Biochemist: The target is a YqcC-like domain-containing protein from Colwelliaceae: MMIKTDPEHISTLLADLAFELKSLNLWQIPQPSAAELSSNAPFCCDTLAFGQWLQFIFIPKITMMIHQQQSLPTKISLTPMAEEAFTHLSTSAKPLIDVIQKIDKALAEKVSKGE

The starting design is a 94-residue minibinder: PPADEFYRLYRSLPKKAQDVVLNMVRIVLRRRGRKPSSDDSENIRRVLSNEEIRRFFIRFLREHRDAFQGDDDEEVMELVADFIRSFRSFLRSR

Predicted structure:
């Protein structure tokens, strides 16, 4: 029973995130173009929907950082953006929002082991 | 006119920050039950046509001007989250 968040917990939450995106038909088969994925705008806000950003940028980046034992981001707030982006799904999005809230909380907590 | 202050602040921002502001404009429109247009100039005009929202937006830009200069994606995401929370609070307090 971990009192503090660890990389395995984050990995589990990322798998849950992918599952919930698929459950809502937000997991897209055609990958966005290389140009769209390489946007210079922050979090590709000019070329990607938030669900696409989660699928094609956020999940792979955090997964890679975990595998390479890199420090994870600690100042990230996905929940307000998710609530805004998925408003049209109403209560159907609740499990997705719940997972995203858990990710925000887990990333905001310091790892007590210092790395 | 009060809209001129918004455009002055907006035009003074680097391109990345302008893109963030355009995203915020789209958020406001969606919150008001409107579908944003592909024409961002129109989206801005629609948001600024409401005096209370225009004043809120200008205040937010002024109060966070240093944050709009940042390049860090994490800080920008936090800025957008702050905007969403502040706008929700503004709507409730009217």
């Amino acid at each position: 029973m971990m009192i503090k968040t660890d990389p395995e917990h984050i990995s589990t939450l990322l798998a849950d995130l992918a599952f919930e995106l698929k459950s809502l038909n937000l997991w897209q088969i055609p990958q966005p173009s290389a140009a769209e994925l390489s946007s210079n705008a922050p979090f590709c806000c000019d070329t990607l929907a938030f669900g696409q950003w989660l699928q094609f940028i956020f999940i792979p980046k955090i997964t890679m950082m975990i595998h390479q034992q890199q420090s994870l981001p600690t100042k990230i707030s996905l929940t307000p953006m998710a609530e805004e982006a998925f408003t049209h799904l109403s209560t159907s999005a609740k499990p997705l929002i719940d997972v995203i809230q858990k990710i925000d909380k887990a990333l905001a907590e310091k790892v007590s082991k210092g790395e | 006119p009060p809209a001129d202050e918004f455009y002055r602040l907006y035009r003074s921002l680097p391109k990345k920050a302008q893109d963030v502001v355009l995203n915020m404009v789209r958020i406001v429109l969606r919150r008001r039950g409107r579908k944003p247009s592909s024409d961002d100039s129109e989206n801005i005009r629609r948001v600024l046509s409401n005096e209370e929202i225009r004043r809120f937006f200008i205040r937010f830009l002024r109060e966070h001007r240093d944050a709009f200069q940042g390049d860090d994606d994490e800080e920008v995401m936090e800025l957008v989250a702050d905007f969403i929370r502040s706008f929700r609070s503004f709507l409730r307090s009217r």

How does it sit?

Structural biologist: Binder helix 2 runs along the target's loop from Asn40 to Asp46 and reaches target Glu84. Helix 5 lays Val76, Met77, Val80, Ala81 and Ile84 across a largely nonpolar patch that includes target Phe43, Trp53, Pro80 and Met81. Binder Arg31 and Arg88 form salt bridges with target Glu84 and Glu83, respectively. All structures and binding changes here come from computation, not from lab measurements.

Biochemist: That design is our initial reference. Its Ile27, in helix 2, rests against target Glu84. True or false: Ile27→Ser would cost predicted binding.

Structural biologist: True, predicted binding drops. The candidate cannot be placed reliably on the target, so its contacts are unknown. Small, polar serine may lack the bulk to cover Glu84's side-chain carbons.

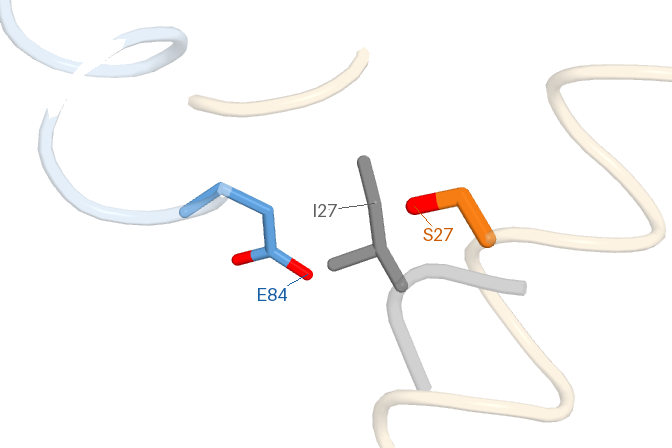
Ile27→Ser near target Glu84, with the old side chain gray, the new one orange and target residues blue. In every panel, a dashed line is a polar contact in that particular model; the text counts only contacts that most of the models share.

Biochemist: Lys16, in helix 2, lies against target Asn40 and Pro42. Would Lys16→Arg be predicted to bind better or worse?

Structural biologist: Better than the reference. Arginine keeps the Pro42 contact and hydrogen-bonds to Asn40's backbone, which its longer reach and multiple donors probably make easier. This candidate becomes the reference.

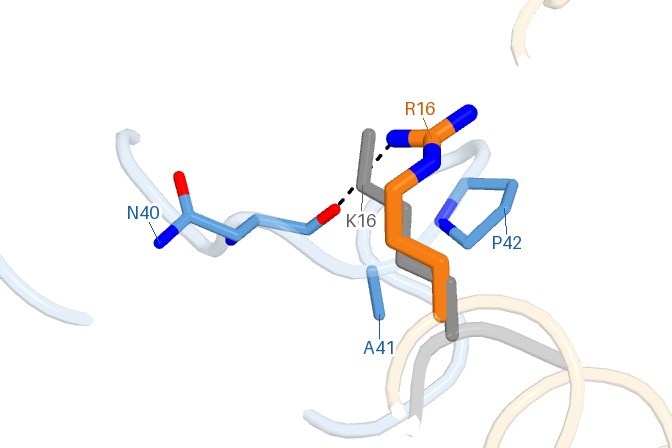
Lys16→Arg beside target Asn40, Ala41 and Pro42.

Biochemist: Glu78, in helix 5, hydrogen-bonds to target Ser77. Is it correct that Glu78→Arg outperforms the reference in predicted binding?

Structural biologist: Incorrect; they are on par. Arginine leans against target Lys75 instead, and binder Arg85 meets target Pro80, perhaps offsetting the lost bond. Glu78 stays.

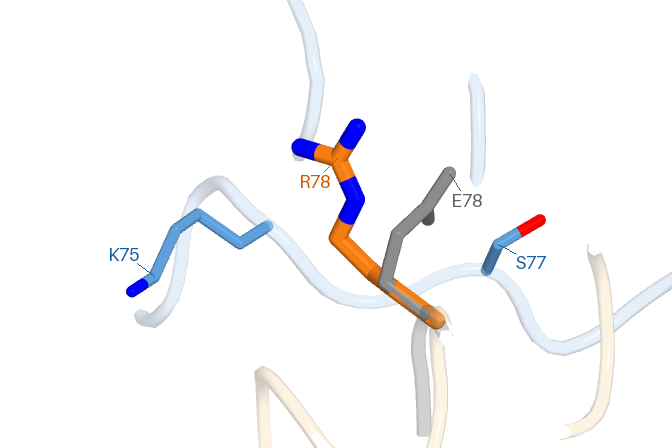
Glu78→Arg with target Lys75 and Ser77.

Biochemist: Ser41, in helix 3, has no lasting target contact, while Arg85, in helix 5, grazes target Ser77 and Pro80. True or false: Ser41→Glu with Arg85→Leu would weaken modelled binding.

Structural biologist: False; modelled binding is retained. Glu41 stays clear, Leu85 settles on target Pro80, and binder Ile27 reaches target Cys45. However, binder Arg16 loses its hydrogen bond and Val20 leaves target Pro42. Gains and losses may cancel, and neither mutation is kept.

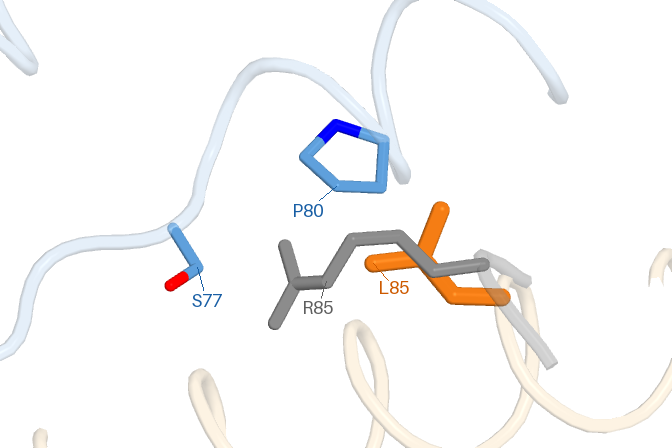
Arg85→Leu near target Ser77 and Pro80.

Biochemist: Asn23, in helix 2, touches target Cys45. Should we expect better or worse binding from Asn23→Phe?

Structural biologist: Better, by the prediction. Phenylalanine contacts target Phe43 and Met81 as well as Cys45, although binder Met77 and Ile84 give up some packing. An aromatic ring probably suits those nonpolar neighbors better than a short amide. This is the new reference.

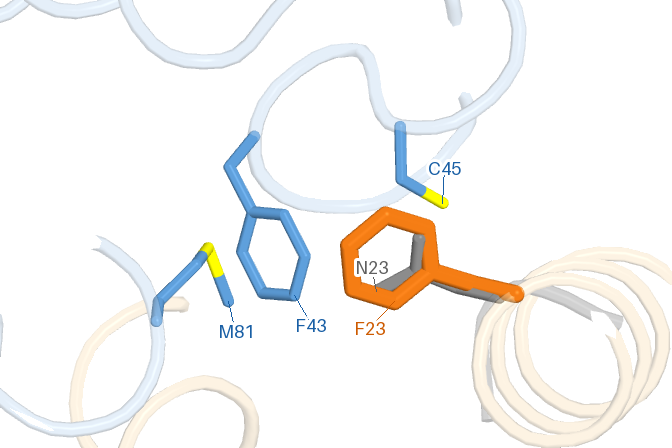
Asn23→Phe among target Phe43, Cys45 and Met81.

Biochemist: Glu78 still hydrogen-bonds to target Ser77. Is it correct that Glu78→Gln comes out ahead in computed binding?

Structural biologist: Incorrect; it comes out level. Glutamine only brushes target Lys75 and Ser77, while binder Met77 regains target Leu78. Together with the arginine result, this suggests the negative charge is dispensable. The reference stands.

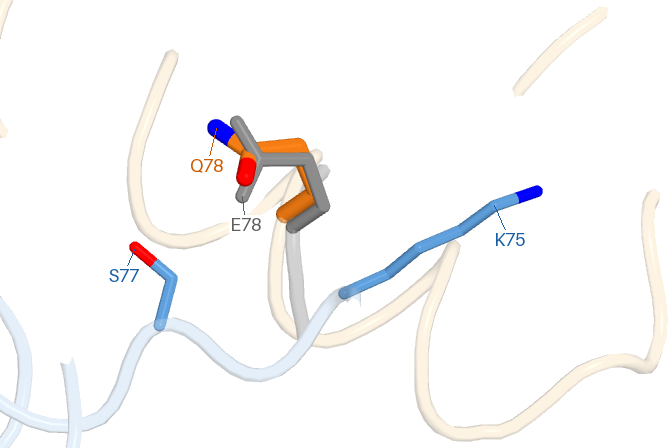
Glu78→Gln beside target Lys75 and Ser77.

Biochemist: In helix 2, Phe23 touches target Phe43, Cys45 and Met81, and Arg26 hydrogen-bonds to Cys45's backbone. True or false: Phe23→Thr with Arg26→His would cost predicted binding.

Structural biologist: True, the prediction is weaker. Threonine reaches only Cys45, and histidine makes no persistent contact. Binder Met77 also leaves target Met81, and Glu78 loses its hydrogen bond. Both replacements may be too short, but their effects cannot be separated. Both are dropped.

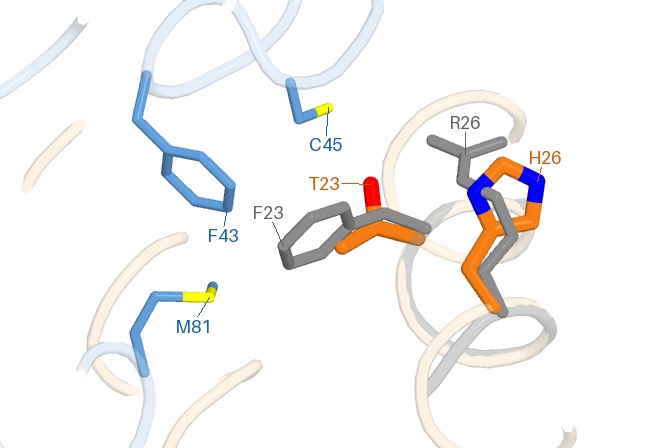
Phe23→Thr and Arg26→His with target Phe43, Cys45 and Met81.

Biochemist: Also in helix 2, Val20 sits against target Pro42, and Arg32 makes no regular target contact. Would Val20→Ala with Arg32→Val be modelled to bind better or worse?

Structural biologist: Better in the model. Alanine still touches Pro42, and Val32 stays clear. Binder Glu74, Glu78 and Ile84 gain contacts with target Ile76, Ser77's backbone and Met81, respectively. Meanwhile binder Arg16 leaves Pro42, Phe23 leaves target Phe43, and Arg26 loses its backbone bond. The binder may settle differently, but neither mutation can be credited alone. Both enter the reference.

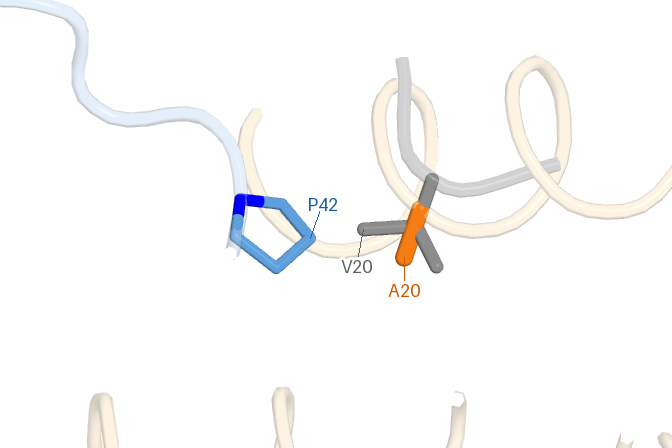
Val20→Ala next to target Pro42.

Biochemist: Gly70 lies in a binder loop, off the interface. Is it correct that Gly70→Ser beats the reference in predicted binding?

Structural biologist: Incorrect; the two are comparable. Serine does not engage the target either, which presumably explains it. Glycine stays.

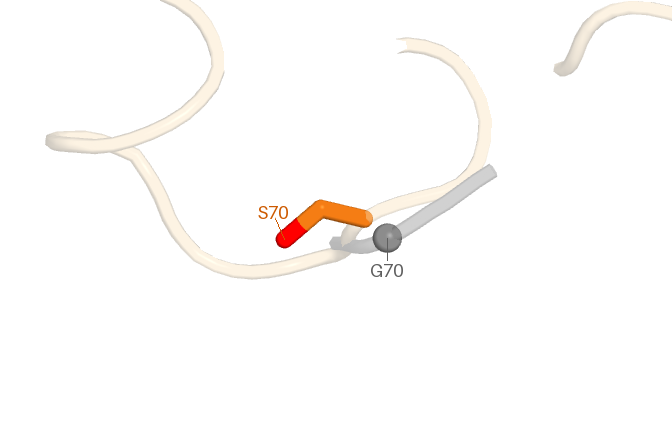
Gly70→Ser, with no target residue close enough to show.

Biochemist: In helix 5, Met77 touches target Phe43 and Trp53. Glu78 touches target Lys75 and hydrogen-bonds to Ser77's side chain and backbone. True or false: Met77→Ile with Glu78→Gln would lower computed binding.

Structural biologist: True, computed binding falls. Isoleucine keeps both aromatic neighbors and adds target Ile76, while glutamine retains only the backbone bond. Binder Arg85 gains a bond to Ser77, but Arg16 loses its own and Ile84 leaves target Met81. Glutamine was tolerated earlier, which casts suspicion on isoleucine, though the reference has since changed. Neither is adopted.

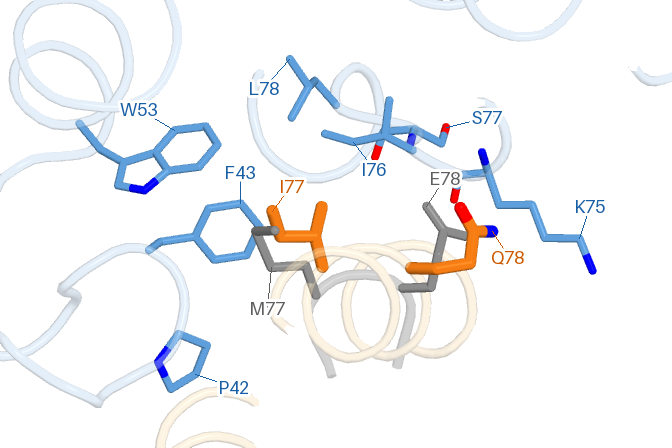
Met77→Ile and Glu78→Gln with target residues including Phe43, Trp53, Ile76 and Ser77.

Biochemist: Val80, in helix 5, rests on target Pro42 and Phe43. Is Val80→Thr predicted to bind better or worse?

Structural biologist: Far worse than the reference. Threonine holds only Phe43, and binder Arg85 gains a hydrogen bond to target Ser77 as Glu78 loses one. The two side chains have nearly the same shape, so the likely cost is burying a hydroxyl against nonpolar rings. Valine stays.

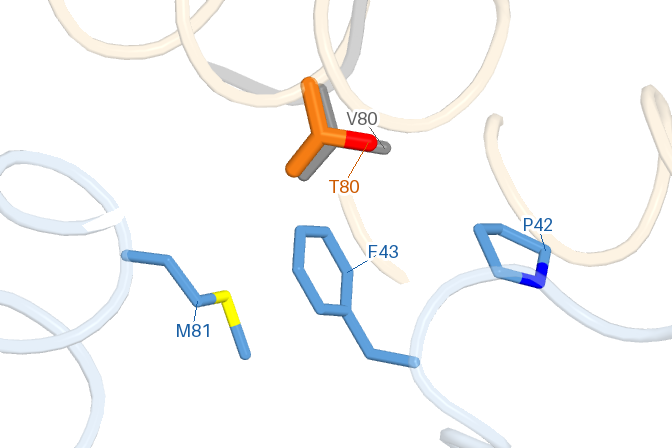
Val80→Thr with target Pro42, Phe43 and Met81.

Biochemist: Asp73, in helix 5, has no consistent target contact. Is it correct that Asp73→Glu outperforms the reference in modelled binding?

Structural biologist: Correct; it is predicted to do so. Glutamate just reaches target Lys61, while binder Ile84 slips off target Met81. The longer side chain may bring opposite charges closer, though such a faint contact is an incomplete explanation. This candidate becomes the reference.

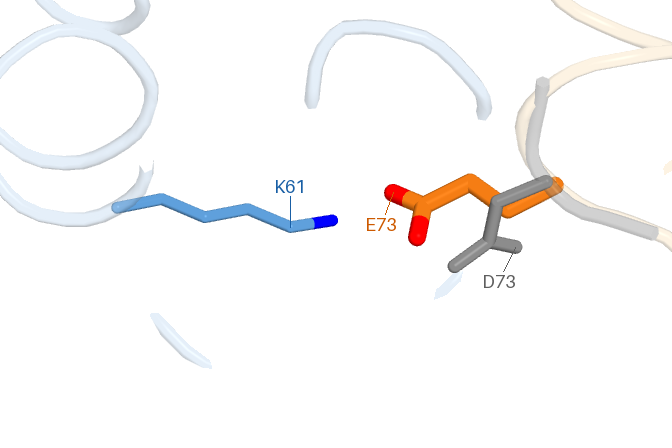
Asp73→Glu near target Lys61.

Biochemist: Ile84, in helix 5, lies against target Pro80 and Glu84. True or false: Ile84→Ala would cost predicted binding.

Structural biologist: True, and the predicted loss is large. Alanine hardly reaches either residue. Binder Val80 picks up target Met81, but that apparently cannot replace the missing hydrocarbon bulk. Isoleucine is retained.

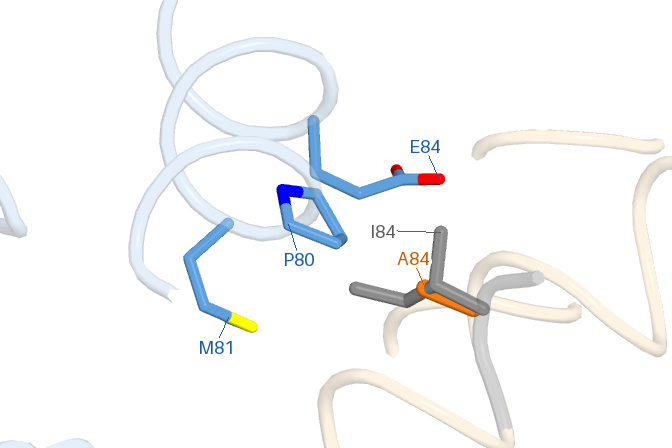
Ile84→Ala facing target Pro80, Met81 and Glu84.

Biochemist: Met77 now touches target Pro42, Phe43 and Trp53. Would Met77→Ile by itself be expected to bind better or worse?

Structural biologist: Worse, according to the model. Isoleucine trades Pro42 for target Ile76. The loss comes even though binder Phe23 regains Phe43 and Glu73 forms a salt bridge with target Lys61. Flexible, unbranched methionine probably fits around the aromatic rings better, and it stays.

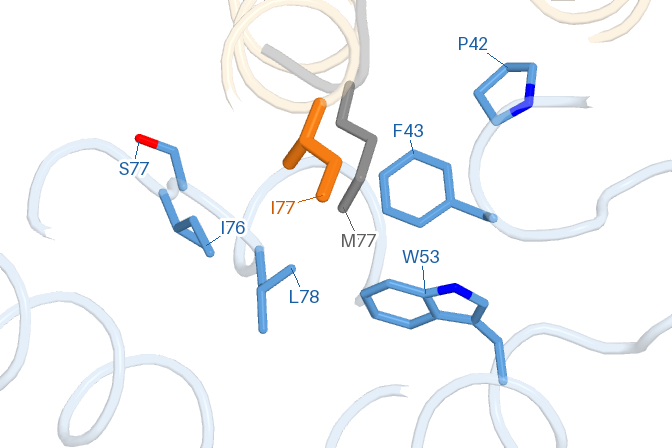
Met77→Ile with target residues including Pro42, Phe43, Trp53 and Ile76.

Biochemist: Phe23 currently contacts target Cys45 and Met81. Is it correct that Phe23→Trp improves on the reference's predicted binding?

Structural biologist: Incorrect; it is predicted to fall far short. Tryptophan adds target Phe43, binder Val80 and Ile84 reach Met81, and binder Arg88 bridges to target Glu84. Yet Val80 loses Phe43. The bigger ring may disturb that packing, although the contacts alone hardly explain so large a drop. Phenylalanine stays.

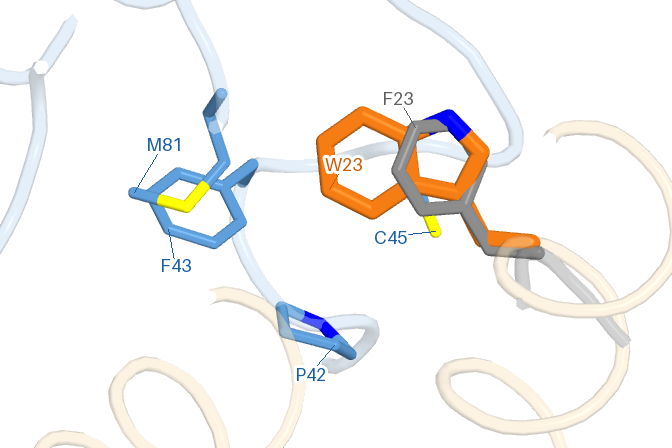
Phe23→Trp among target Pro42, Phe43, Cys45 and Met81.

Biochemist: Ala81, in helix 5, sits against target Pro80. True or false: Ala81→Leu would reduce computed binding.

Structural biologist: True, computed binding declines. Leucine touches target Phe43, Ser77, Pro80 and Met81, but binder Glu78 loses its hydrogen bonds to Ser77. Since Glu78 tolerated replacement earlier, crowding may matter more than those bonds. Alanine is kept.

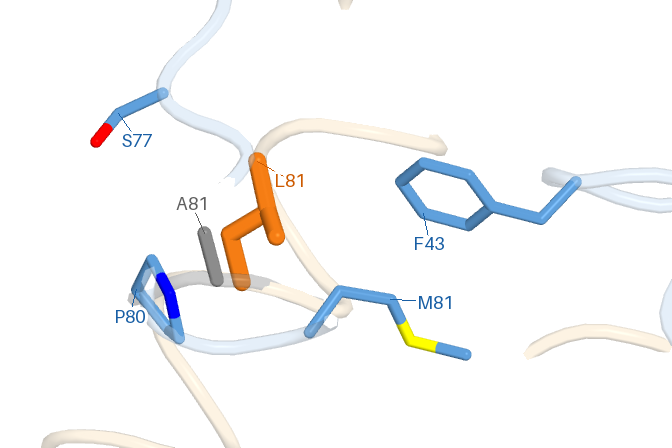
Ala81→Leu with target Phe43, Ser77, Pro80 and Met81.

Biochemist: Arg34, in a binder loop, has no stable target contact. Would Arg34→Leu be predicted to bind better or worse?

Structural biologist: Neither; about the same. Leucine also stays off the target, so the lost charge seems to matter little. The reference is unchanged.

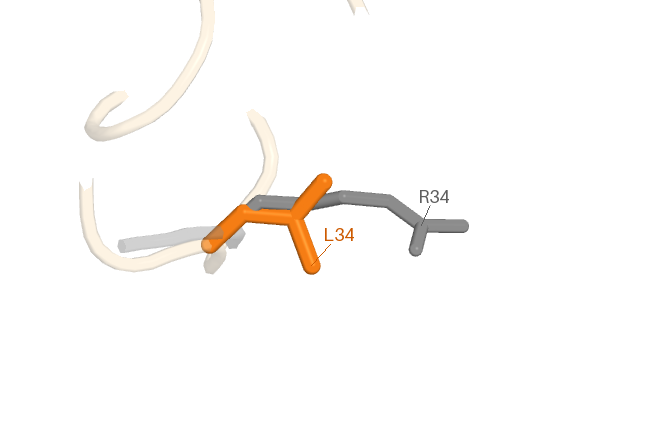
Arg34→Leu, with no target residue near enough to draw.

Biochemist: Asp19, in helix 2, touches target Ala41 and lies near the similarly charged target Asp46. Is it correct that Asp19→Trp surpasses the reference in modelled binding?

Structural biologist: Incorrect; modelled binding is much weaker. Tryptophan lies against Ala41 and Asp46, and binder Arg16 gains packing against target Asn40. The like-charge pairing disappears, but a large ring may fit poorly beside this polar stretch of loop. The contacts leave the cause uncertain, and aspartate stays.

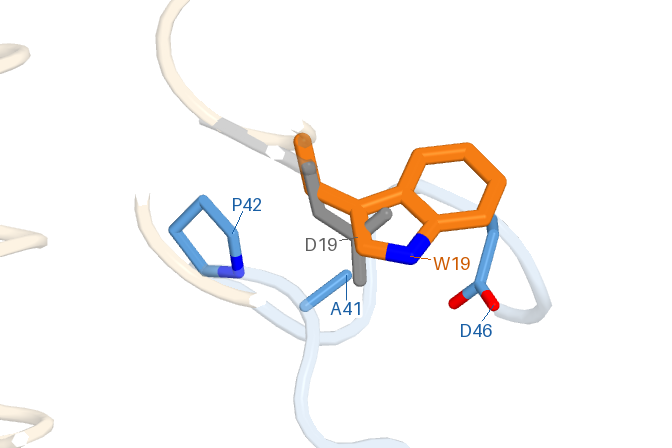
Asp19→Trp beside target Ala41, Pro42 and Asp46.

Biochemist: Which design comes out best overall?

Structural biologist: The one carrying Lys16→Arg, Val20→Ala, Asn23→Phe, Arg32→Val and Asp73→Glu. It is predicted to bind far better than the start, with a confidently modelled interface.

Its sequence is: PPADEFYRLYRSLPKRAQDAVLFMVRIVLRRVGRKPSSDDSENIRRVLSNEEIRRFFIRFLREHRDAFQGDDEEEVMELVADFIRSFRSFLRSR

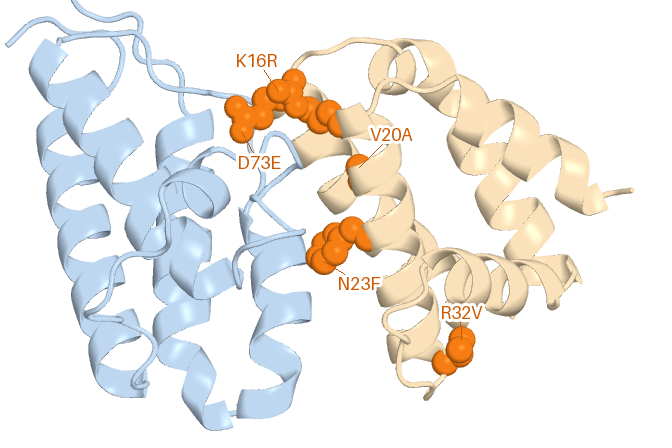
The final complex, with the target pale blue, the binder pale orange and side chains that differ from the start as orange spheres.

Biochemist: So what does this target want from a binder?

Structural biologist: The predictions favor a closely fitted nonpolar core. On helix 5, that means flexible Met77 against target Pro42, Phe43 and Trp53, nonpolar Val80 on Phe43, small Ala81 on target Pro80, and bulky Ile84 across Pro80 and Glu84. On helix 2, they favor Phe23 against target Cys45 and Met81, and Ile27 against Glu84. Ala20 is accommodated beside Pro42, though its benefit is never separated from Val32's.

Around that core, they favor Arg16 for the backbone of target Asn40, and Glu73 near target Lys61. Binder Arg31 and Arg88 pair with target Glu84 and Glu83, but their contribution is untested. Binder position 78 tolerates other long polar side chains, and the loop mutations at 34 and 70 change little.

The predictions argue against serine at binder position 27, threonine at 80, alanine at 84, isoleucine at 77, leucine at 81, and tryptophan at 19 or 23. Several of those add contacts yet lower predicted binding, so the fit of a side chain appears to matter more than how much it touches.